The target was a peptidoglycan-binding domain-containing protein from Streptomyces.

Target sequence: MPGEGEEEAVTLSLGSSGPEVRELQRRLEAVWAYHGRINGRFDEEVQEAVARYQSWRYVQDDPEGVYGPTTRRLLEENTPEV

Starting nanobody sequence: EVQLVESGGGLVQPGGSLRLSCAASGFTLSIFIMSWVRQAPGKGLEWIGVISSSGRTKYNPSLKSLVTISRDNSKNTLYLQMNSLRAEDTATYYCARTIFFNSGTLIIEFDIWGQGTTVTVSS

In silico complex, binder last:
């Protein structure tokens, strides 16, 4: 009911950490946007990987390098096995 | 204007080697996953391999021993080195900009193709 509960997902960006970032790293690895460690830390390498993925998929609704709602929806749809 | 232009094709004897080039313009090649694909006369498209933005590669298993994909970022150019060529390697060779690759499912999509360069291996 609250709009935040409806999305359930928080935007991830440089400095984010935790299991949600581990999942992001796994999904980015699956599409070869990211080849670093799966360590749950959203560092500059993860930021660059998000930006690369956004460029490949022509995502313009989220800030560059920020894992927002549009980027998340597309990446999750494209990596169902994760 | 975004373009990919292949070159380096030609006639080569069996057992020979050839390096193809793919010059990219209008975009930074190293940001993208890039692919080489070929099409023999009268046949469908055959994927050769892919190189990631970090230089990681994956090849068609049937071609893996014959090909190497590389790039030179300072020249914005992708390369395909082919060795031990056989008559069945006669084809038009294309580079393609990859907008989707899932390494687990091997689904791959391209948005920009070159016009191709023809390699003829005559015995």
């Amino acid at each position: 009911m609250p709009g935040e509960g409806e999305e359930e997902a928080v935007t991830l960006s440089l400095g984010s950490s935790g299991p949600e970032v581990r999942e992001l790293q796994r999904r980015l690895e699956a599409v070869w946007a990211y080849h670093g460690r799966i360590n749950g830390r959203f560092d500059e390498e993860v930021q660059e990987a998000v930006a690369r993925y956004q460029s490949w998929r022509y995502v313009q609704d989220d800030p560059e390098g920020v894992y927002g709602p549009t980027t998340r929806r597309l990446l999750e749809e494209n990596t169902p096995e994760v | 204007e975004v373009q990919l232009v292949e070159s380096g094709g030609g006639l080569v004897q069996p057992g020979g080697s050839l390096r193809l080039s793919c010059a990219a313009s209008g975009f930074t090649l190293s940001i993208f996953i890039m692919s080489w694909v070929r099409q023999a006369p009268g046949k469908g498209l055959e994927w050769i391999g892919v190189i990631s933005s970090s230089g990681r590669t994956k090849y068609n298993p049937s071609l893996k021993s014959l090909v190497t994909i590389s790039r030179d970022n300072s020249k914005n150019t992708l390369y395909l080195q082919m060795n031990s060529l056989r008559a069945e390697d006669t084809a038009t060779y294309y580079c393609a900009r990859t907008i989707f690759f899932n390494s687990g499912t091997l689904i791959i999509e391209f948005d920009i193709w070159g016009q191709g360069t023809t390699v003829t291996v005559s015995s």

All structures and changes in binding were computed predictions, and none was checked by experiment.

## Mutant 1: p.Ser52Tyr

In the starting design, which was the first parent, Ser52 of CDR2 lay against target Trp32 and His35 and hydrogen-bonded to the histidine. With tyrosine in its place, the mutant ranked worse. No reliable model of the complex emerged, but a phenol ring may have needed more room than these two target side chains left.

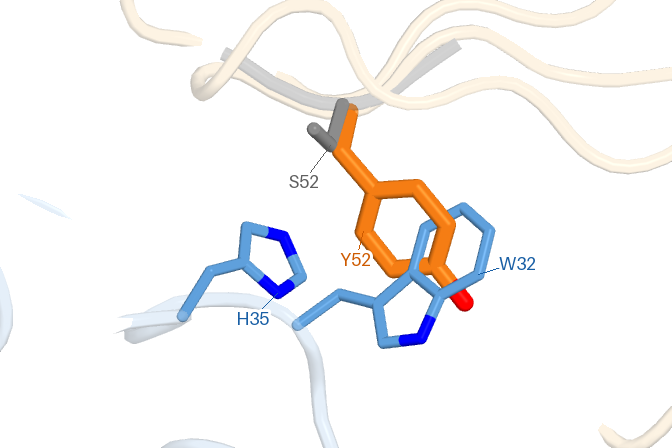
The p.Ser52Tyr mutant is laid onto the parent's pose near target Trp32 and His35, with the old side chain gray, the new one orange and the target's residues blue. Throughout, dashed lines are the polar contacts of just the one model drawn; a bond that most other predictions lack is treated as absent in the text.

## Mutant 2: p.Ser53Arg

The next CDR2 residue, Ser53, made a hydrogen bond to target Arg52. Predicted affinity fell when it became arginine. The mutant's placement was uncertain, though a long, positively charged side chain could plausibly have been repelled by the target's own arginine.

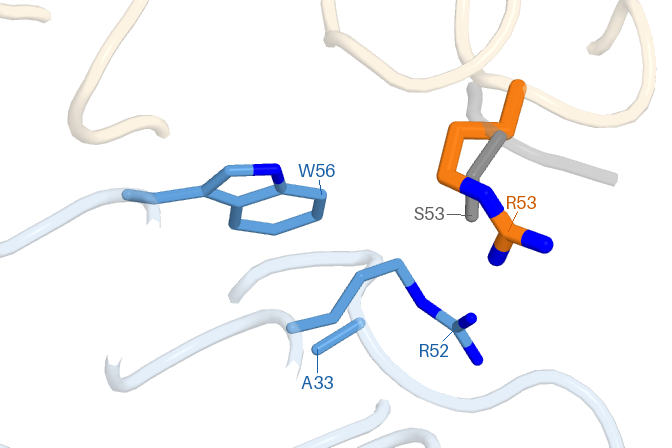
The p.Ser53Arg replacement is shown with target Ala33, Arg52 and Trp56.

## Mutant 3: p.Ile33Phe

Phenylalanine replaced Ile33 of CDR1, which touched both Trp32 and Trp56 of the target. The calculation disfavored this mutant and gave it no dependable binding geometry. The position remained hydrophobic, so the size and rigidity of the ring were the likelier problem.

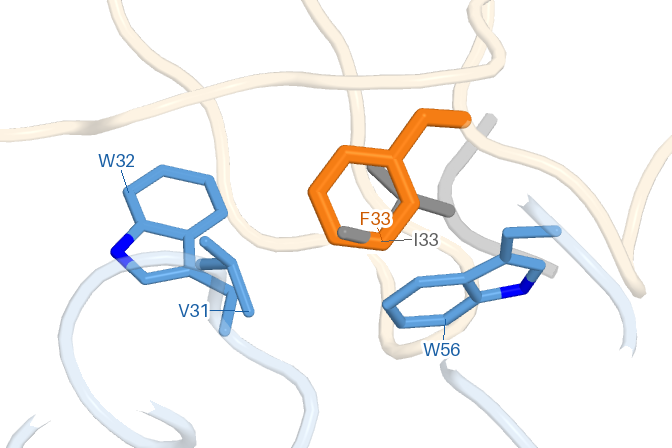
Target Val31, Trp32 and Trp56 are drawn around p.Ile33Phe.

## Mutant 4: p.Phe101Leu

In CDR3, Phe101 rested against target Trp32. Its replacement by leucine ranked worse than the parent. The new contacts could not be assigned with confidence, but a smaller, branched side chain may have matched the tryptophan less well than a flat aromatic ring did.

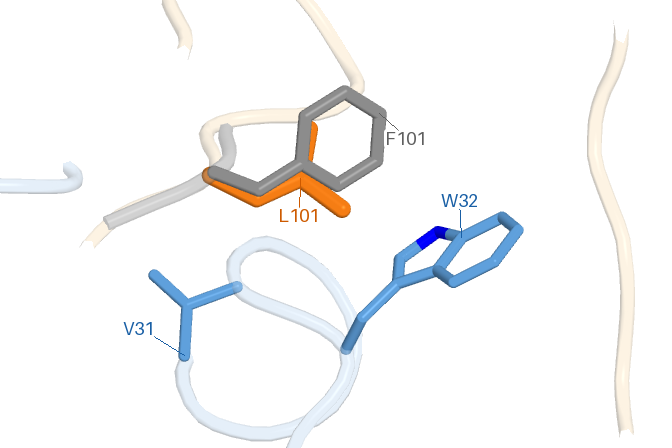
The p.Phe101Leu replacement appears beside target Val31 and Trp32.

## Mutant 5: p.Phe100Pro

Proline took the place of CDR3 Phe100, which contacted target Arg57 and Asn78. Predicted affinity fell, and the bound arrangement was left unresolved. Proline restricts the backbone and lacks an amide hydrogen, so it may have disturbed the shape of the loop.

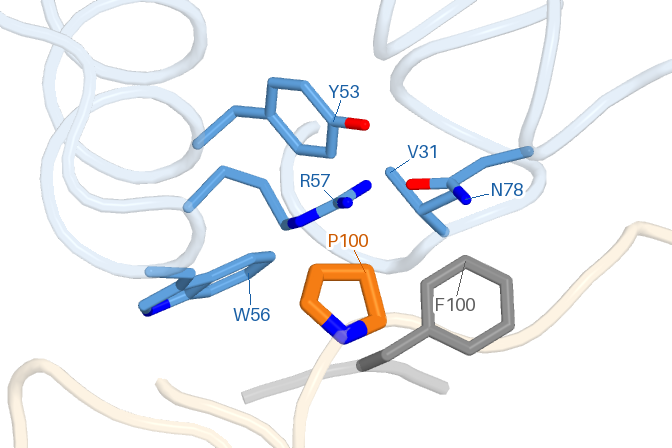
The p.Phe100Pro site is shown with target residues including Trp56, Arg57 and Asn78.

## Mutant 6: p.Ile33Thr

Binder Ile33, in contact with target Trp32 and Trp56, was this time changed to threonine. The mutant was disfavored by the calculation. There was no trustworthy structure to inspect, but a shorter, more polar side chain probably offered the two tryptophans less hydrophobic surface.

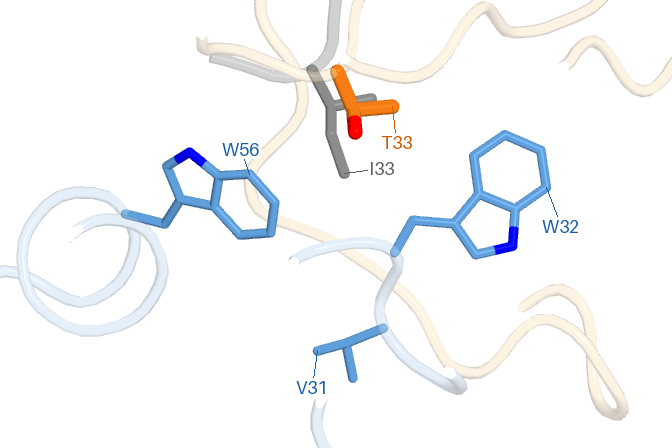
This view shows p.Ile33Thr with target Val31, Trp32 and Trp56.

## Mutant 7: p.Ile99Phe

Ile99 of CDR3 made a backbone hydrogen bond to target Arg57. With phenylalanine there, the mutant ranked far better and became the parent.

Phe99 lay against target Arg57 and Tyr58. An aromatic ring can pack well with both a flat guanidinium group and another ring, which probably explained the gain. Elsewhere, binder Ile33 lost contact with target Trp32, and binder Ser52 lost its hydrogen bond to target His35, but the new packing apparently outweighed both losses.

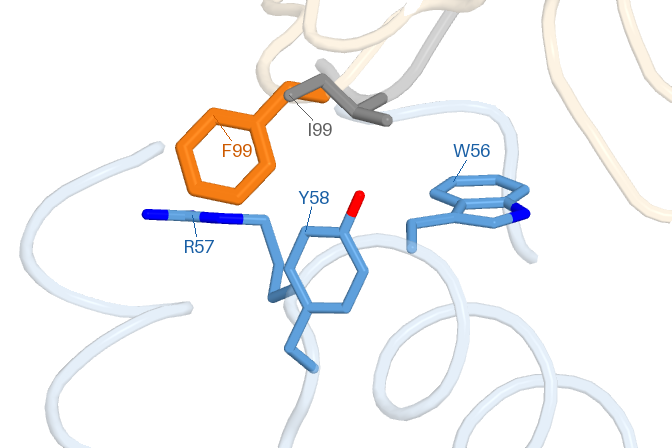
The p.Ile99Phe replacement is shown with target Trp56, Arg57 and Tyr58.

## Mutant 8: p.Phe101Tyr

This replacement added a hydroxyl to binder Phe101, whose ring met target Trp32. Predicted affinity fell sharply relative to the new parent.

Tyr101 contacted target Asn78 instead of Trp32. Binder Arg97 lost a hydrogen bond to target Tyr58, Phe99 lost its packing with the same tyrosine, and binder Phe100 left target Asn78. Some starting contacts returned, from binder Ile33, Ser52 and Ser53 to target Trp32, His35 and Arg52 respectively, without making up the difference. The hydroxyl may have fitted poorly beside the tryptophan, redirecting the ring and unsettling CDR3.

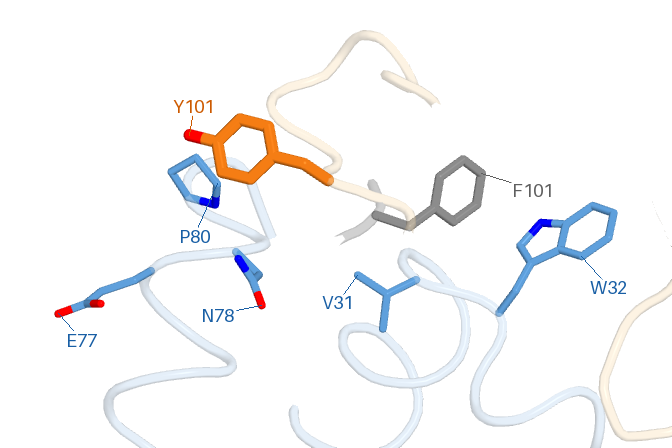
Target residues including Trp32, Asn78 and Pro80 are drawn around p.Phe101Tyr.

## Mutant 9: p.Ser52Met

Methionine replaced binder Ser52, which in this parent touched only target Trp32. The mutant ranked far worse and could not be placed reliably on the target. Methionine is flexible where tyrosine is rigid, so the two results together pointed to a limit on size.

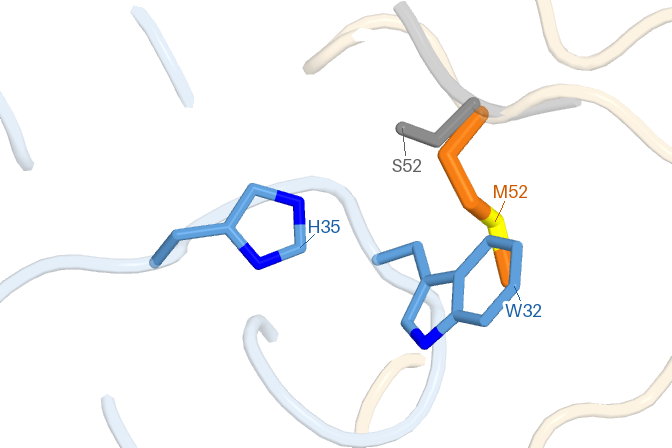
The p.Ser52Met mutant is overlaid on the parent's pose beside target Trp32 and His35.

## Mutant 10: p.Asn102Asp and p.Ser103Pro

Two CDR3 residues changed together. Asn102 hydrogen-bonded to target Glu81 and to the backbone of target Asn78. Ser103 touched target Trp32 and hydrogen-bonded to the backbone of target Ala30 through both its main chain and its side chain.

The calculation strongly disfavored the pair and produced no convincing complex. Proline cannot donate hydrogen bonds as serine does, and aspartate would bring a negative charge near target Glu81. Either could have contributed, since neither was tried alone.

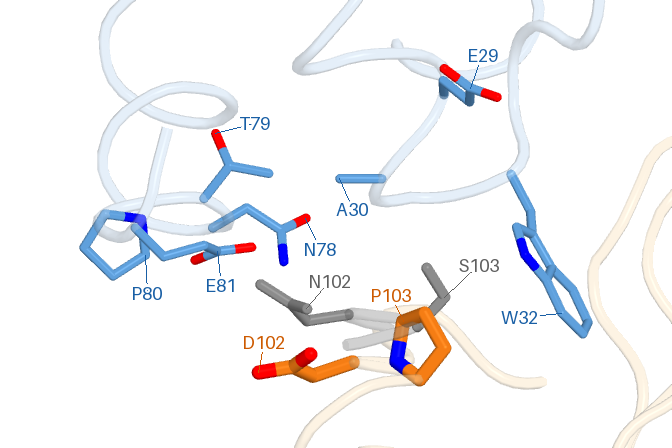
The mutant with p.Asn102Asp and p.Ser103Pro is laid onto the parent's pose near target Ala30, Trp32, Asn78 and Glu81.

## Mutant 11: p.Phe100Ser and p.Asn102Asp

Serine replaced binder Phe100, which lay against target Asn78, while aspartate again replaced binder Asn102, the hydrogen-bond partner of target Asn78 and Glu81. Predicted affinity was essentially unchanged, and the parent was kept.

Ser100 contacted target Arg57, whereas Asp102 lost the hydrogen bonds and only grazed target Ala30, Asn78 and Pro80. Both replacements may have been neutral, or their effects may have cancelled. The tolerance of aspartate here cast suspicion on the proline in mutant 10, without proving it responsible.

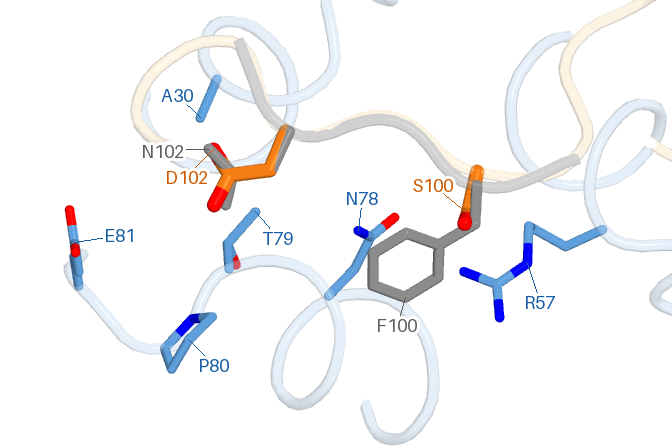
Both p.Phe100Ser and p.Asn102Asp are shown with target Ala30, Arg57, Asn78, Pro80 and Glu81.

## Mutant 12: p.Ser52Ile

Binder Ser52, next to target Trp32, was changed to isoleucine. Predicted affinity fell steeply. Although the model was too uncertain to show contacts, aromatic, flexible and branched replacements had now all been disfavored, consistent with a tight space suited to a small residue.

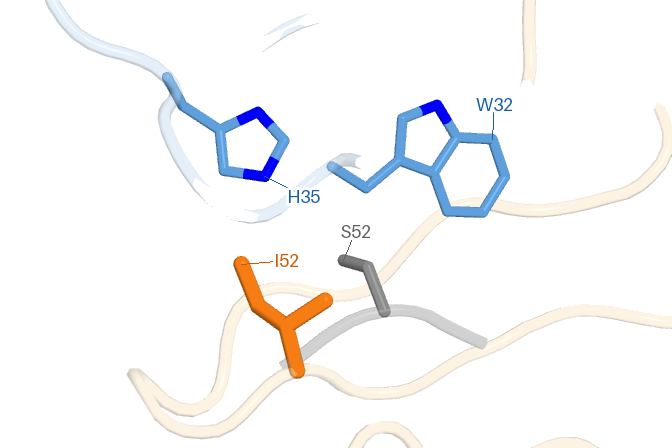
The p.Ser52Ile replacement appears with target Trp32 and His35.

## Mutant 13: p.Val50Leu

Val50 of CDR2 also sat against target Trp32. Lengthening it to leucine gave a mutant that ranked far worse, with no well-defined binding mode. Both side chains are aliphatic, which suggested that the packing around the tryptophan could not absorb an extra carbon or a shifted branch point.

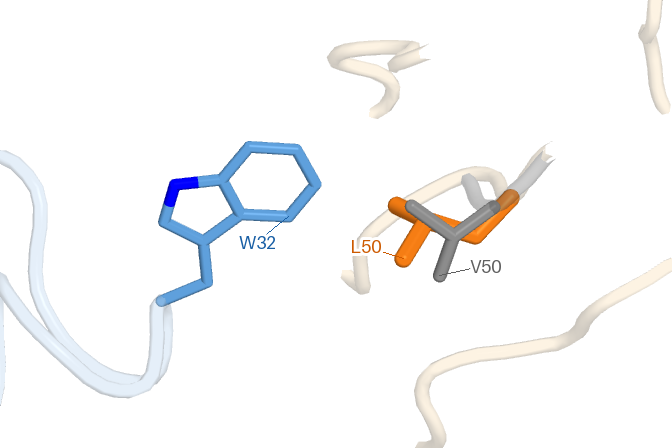
The p.Val50Leu mutant is superimposed on the parent's pose next to target Trp32.

## Mutant 14: p.Ser52Phe and p.Phe100Pro

These replacements altered binder Ser52, which touched target Trp32, and binder Phe100, which touched target Asn78. The combination was strongly disfavored by the calculation, and its geometry remained uncertain. Bulk at position 52 and proline at position 100 had each ranked worse before, so both may have contributed.

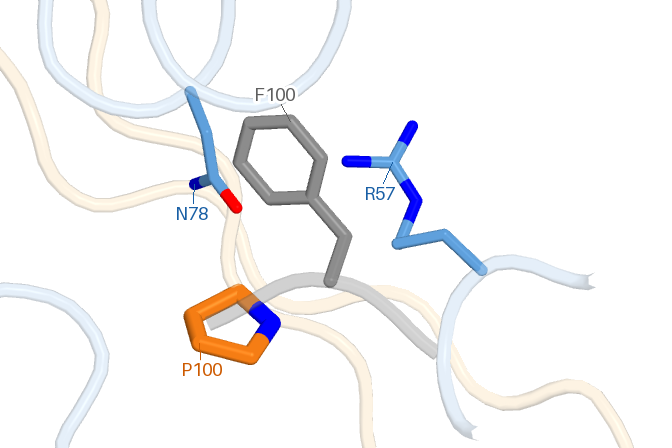
The p.Phe100Pro site is shown with target Arg57 and Asn78, with the mutant laid onto the parent's pose.

## Mutant 15: p.Ser103Arg

Arginine replaced binder Ser103, which hydrogen-bonded to the backbone of target Ala30 and touched target Trp32. The mutant ranked far worse.

Arg103 gave up those contacts and lay against target Pro80. Binder Phe99, Phe100 and Phe101 lost their packing with target Tyr58, Asn78 and Trp32 respectively, while binder Ile33, Ser52 and Ser53 regained the same contacts as in mutant 8. The small serine had probably anchored CDR3 in a way that arginine could not.

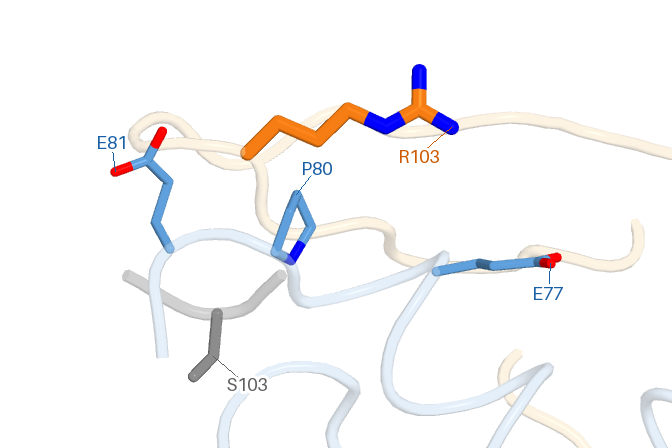
The p.Ser103Arg replacement is shown with target Glu77, Pro80 and Glu81, with the parent laid onto the mutant's pose.

## Mutant 16: p.Ile33Leu

Binder Ile33, which in this parent touched target Trp56 but no longer Trp32, was changed to leucine. Predicted affinity rose, and the mutant became the parent.

Leu33 reached both tryptophans, and binder Arg56 gained a salt bridge to target Glu29. Leucine keeps the size and hydrophobicity of isoleucine but branches farther from the backbone. That shape probably suited a site where the larger phenylalanine and the smaller, polar threonine had ranked worse in the starting design.

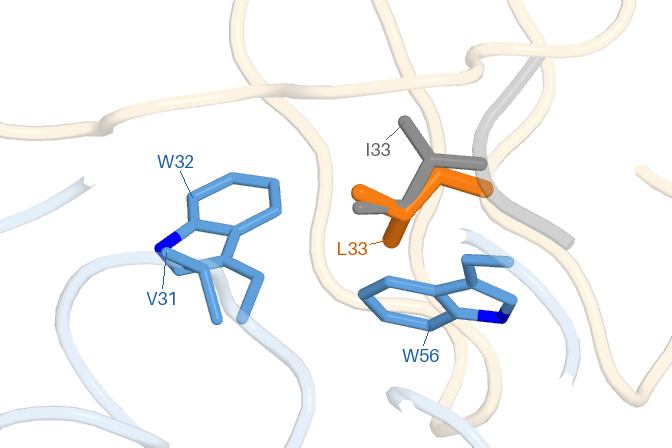
Target Val31, Trp32 and Trp56 are drawn with p.Ile33Leu.

## Mutant 17: p.Ile31Asp and p.Phe100Ser

Aspartate replaced CDR1 Ile31, which made a backbone hydrogen bond to target Trp56, and serine replaced CDR3 Phe100, which contacted target Asn78. The calculation favored this mutant, and both replacements were kept.

Asp31 retained the backbone bond, Ser100 touched target Arg57, and binder Phe32 lost a contact with target Ser55. These contacts did not clearly explain the gain. A negative charge may have suited the helix bearing target Arg52 and Arg57, but neither replacement was tested alone, so the credit belonged to the pair.

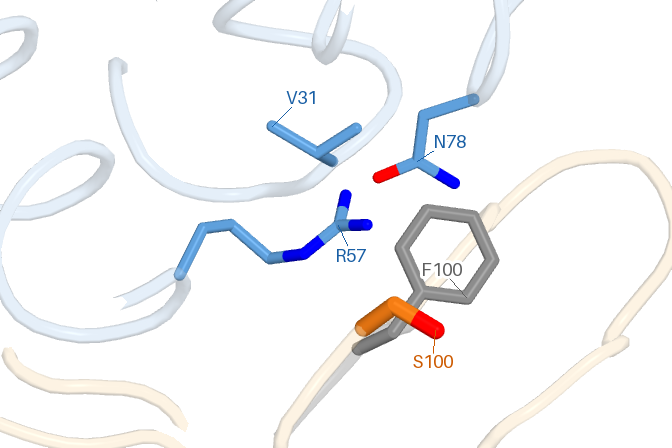
The p.Phe100Ser site is shown with target Val31, Arg57 and Asn78.

## The final design

Mutant 17 was the best overall, carrying p.Ile31Asp, p.Ile33Leu, p.Ile99Phe and p.Phe100Ser. It ranked far better than the start, and its interface was predicted with confidence.

Final nanobody sequence: EVQLVESGGGLVQPGGSLRLSCAASGFTLSDFLMSWVRQAPGKGLEWIGVISSSGRTKYNPSLKSLVTISRDNSKNTLYLQMNSLRAEDTATYYCARTFSFNSGTLIIEFDIWGQGTTVTVSS

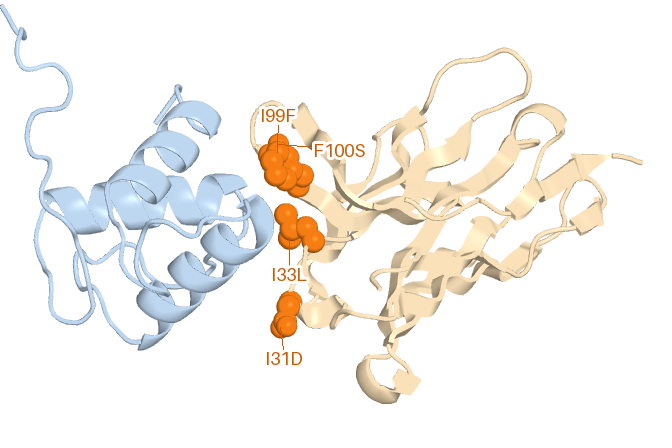
The whole final complex is shown with the target pale blue, the binder pale orange and the side chains that differ from the start as orange spheres.

## What the predictions favored

The predictions favored a close fit around target Trp32, supplied by binder Leu33, Val50, Ser52, Arg56, Lys58, Phe101 and Ser103. Among the residues tried, they preferred leucine at 33, where it also reached target Trp56, compact valine at 50, small serine at 52 and phenylalanine at 101.

In CDR3, they strongly favored an aromatic ring at 99 against target Arg57 and Tyr58, with binder Arg97 and Asp111 hydrogen-bonding to that tyrosine in the final model. Serine at 103 was preferred as a link to the backbone of target Ala30. Binder positions 31, 100 and 102 appeared more forgiving, although that evidence came only from paired replacements.

The predictions argued against added bulk at binder positions 50 and 52, phenylalanine or threonine at 33, leucine or tyrosine at 101, arginine at 53 or 103, and proline at 100 and probably at 103.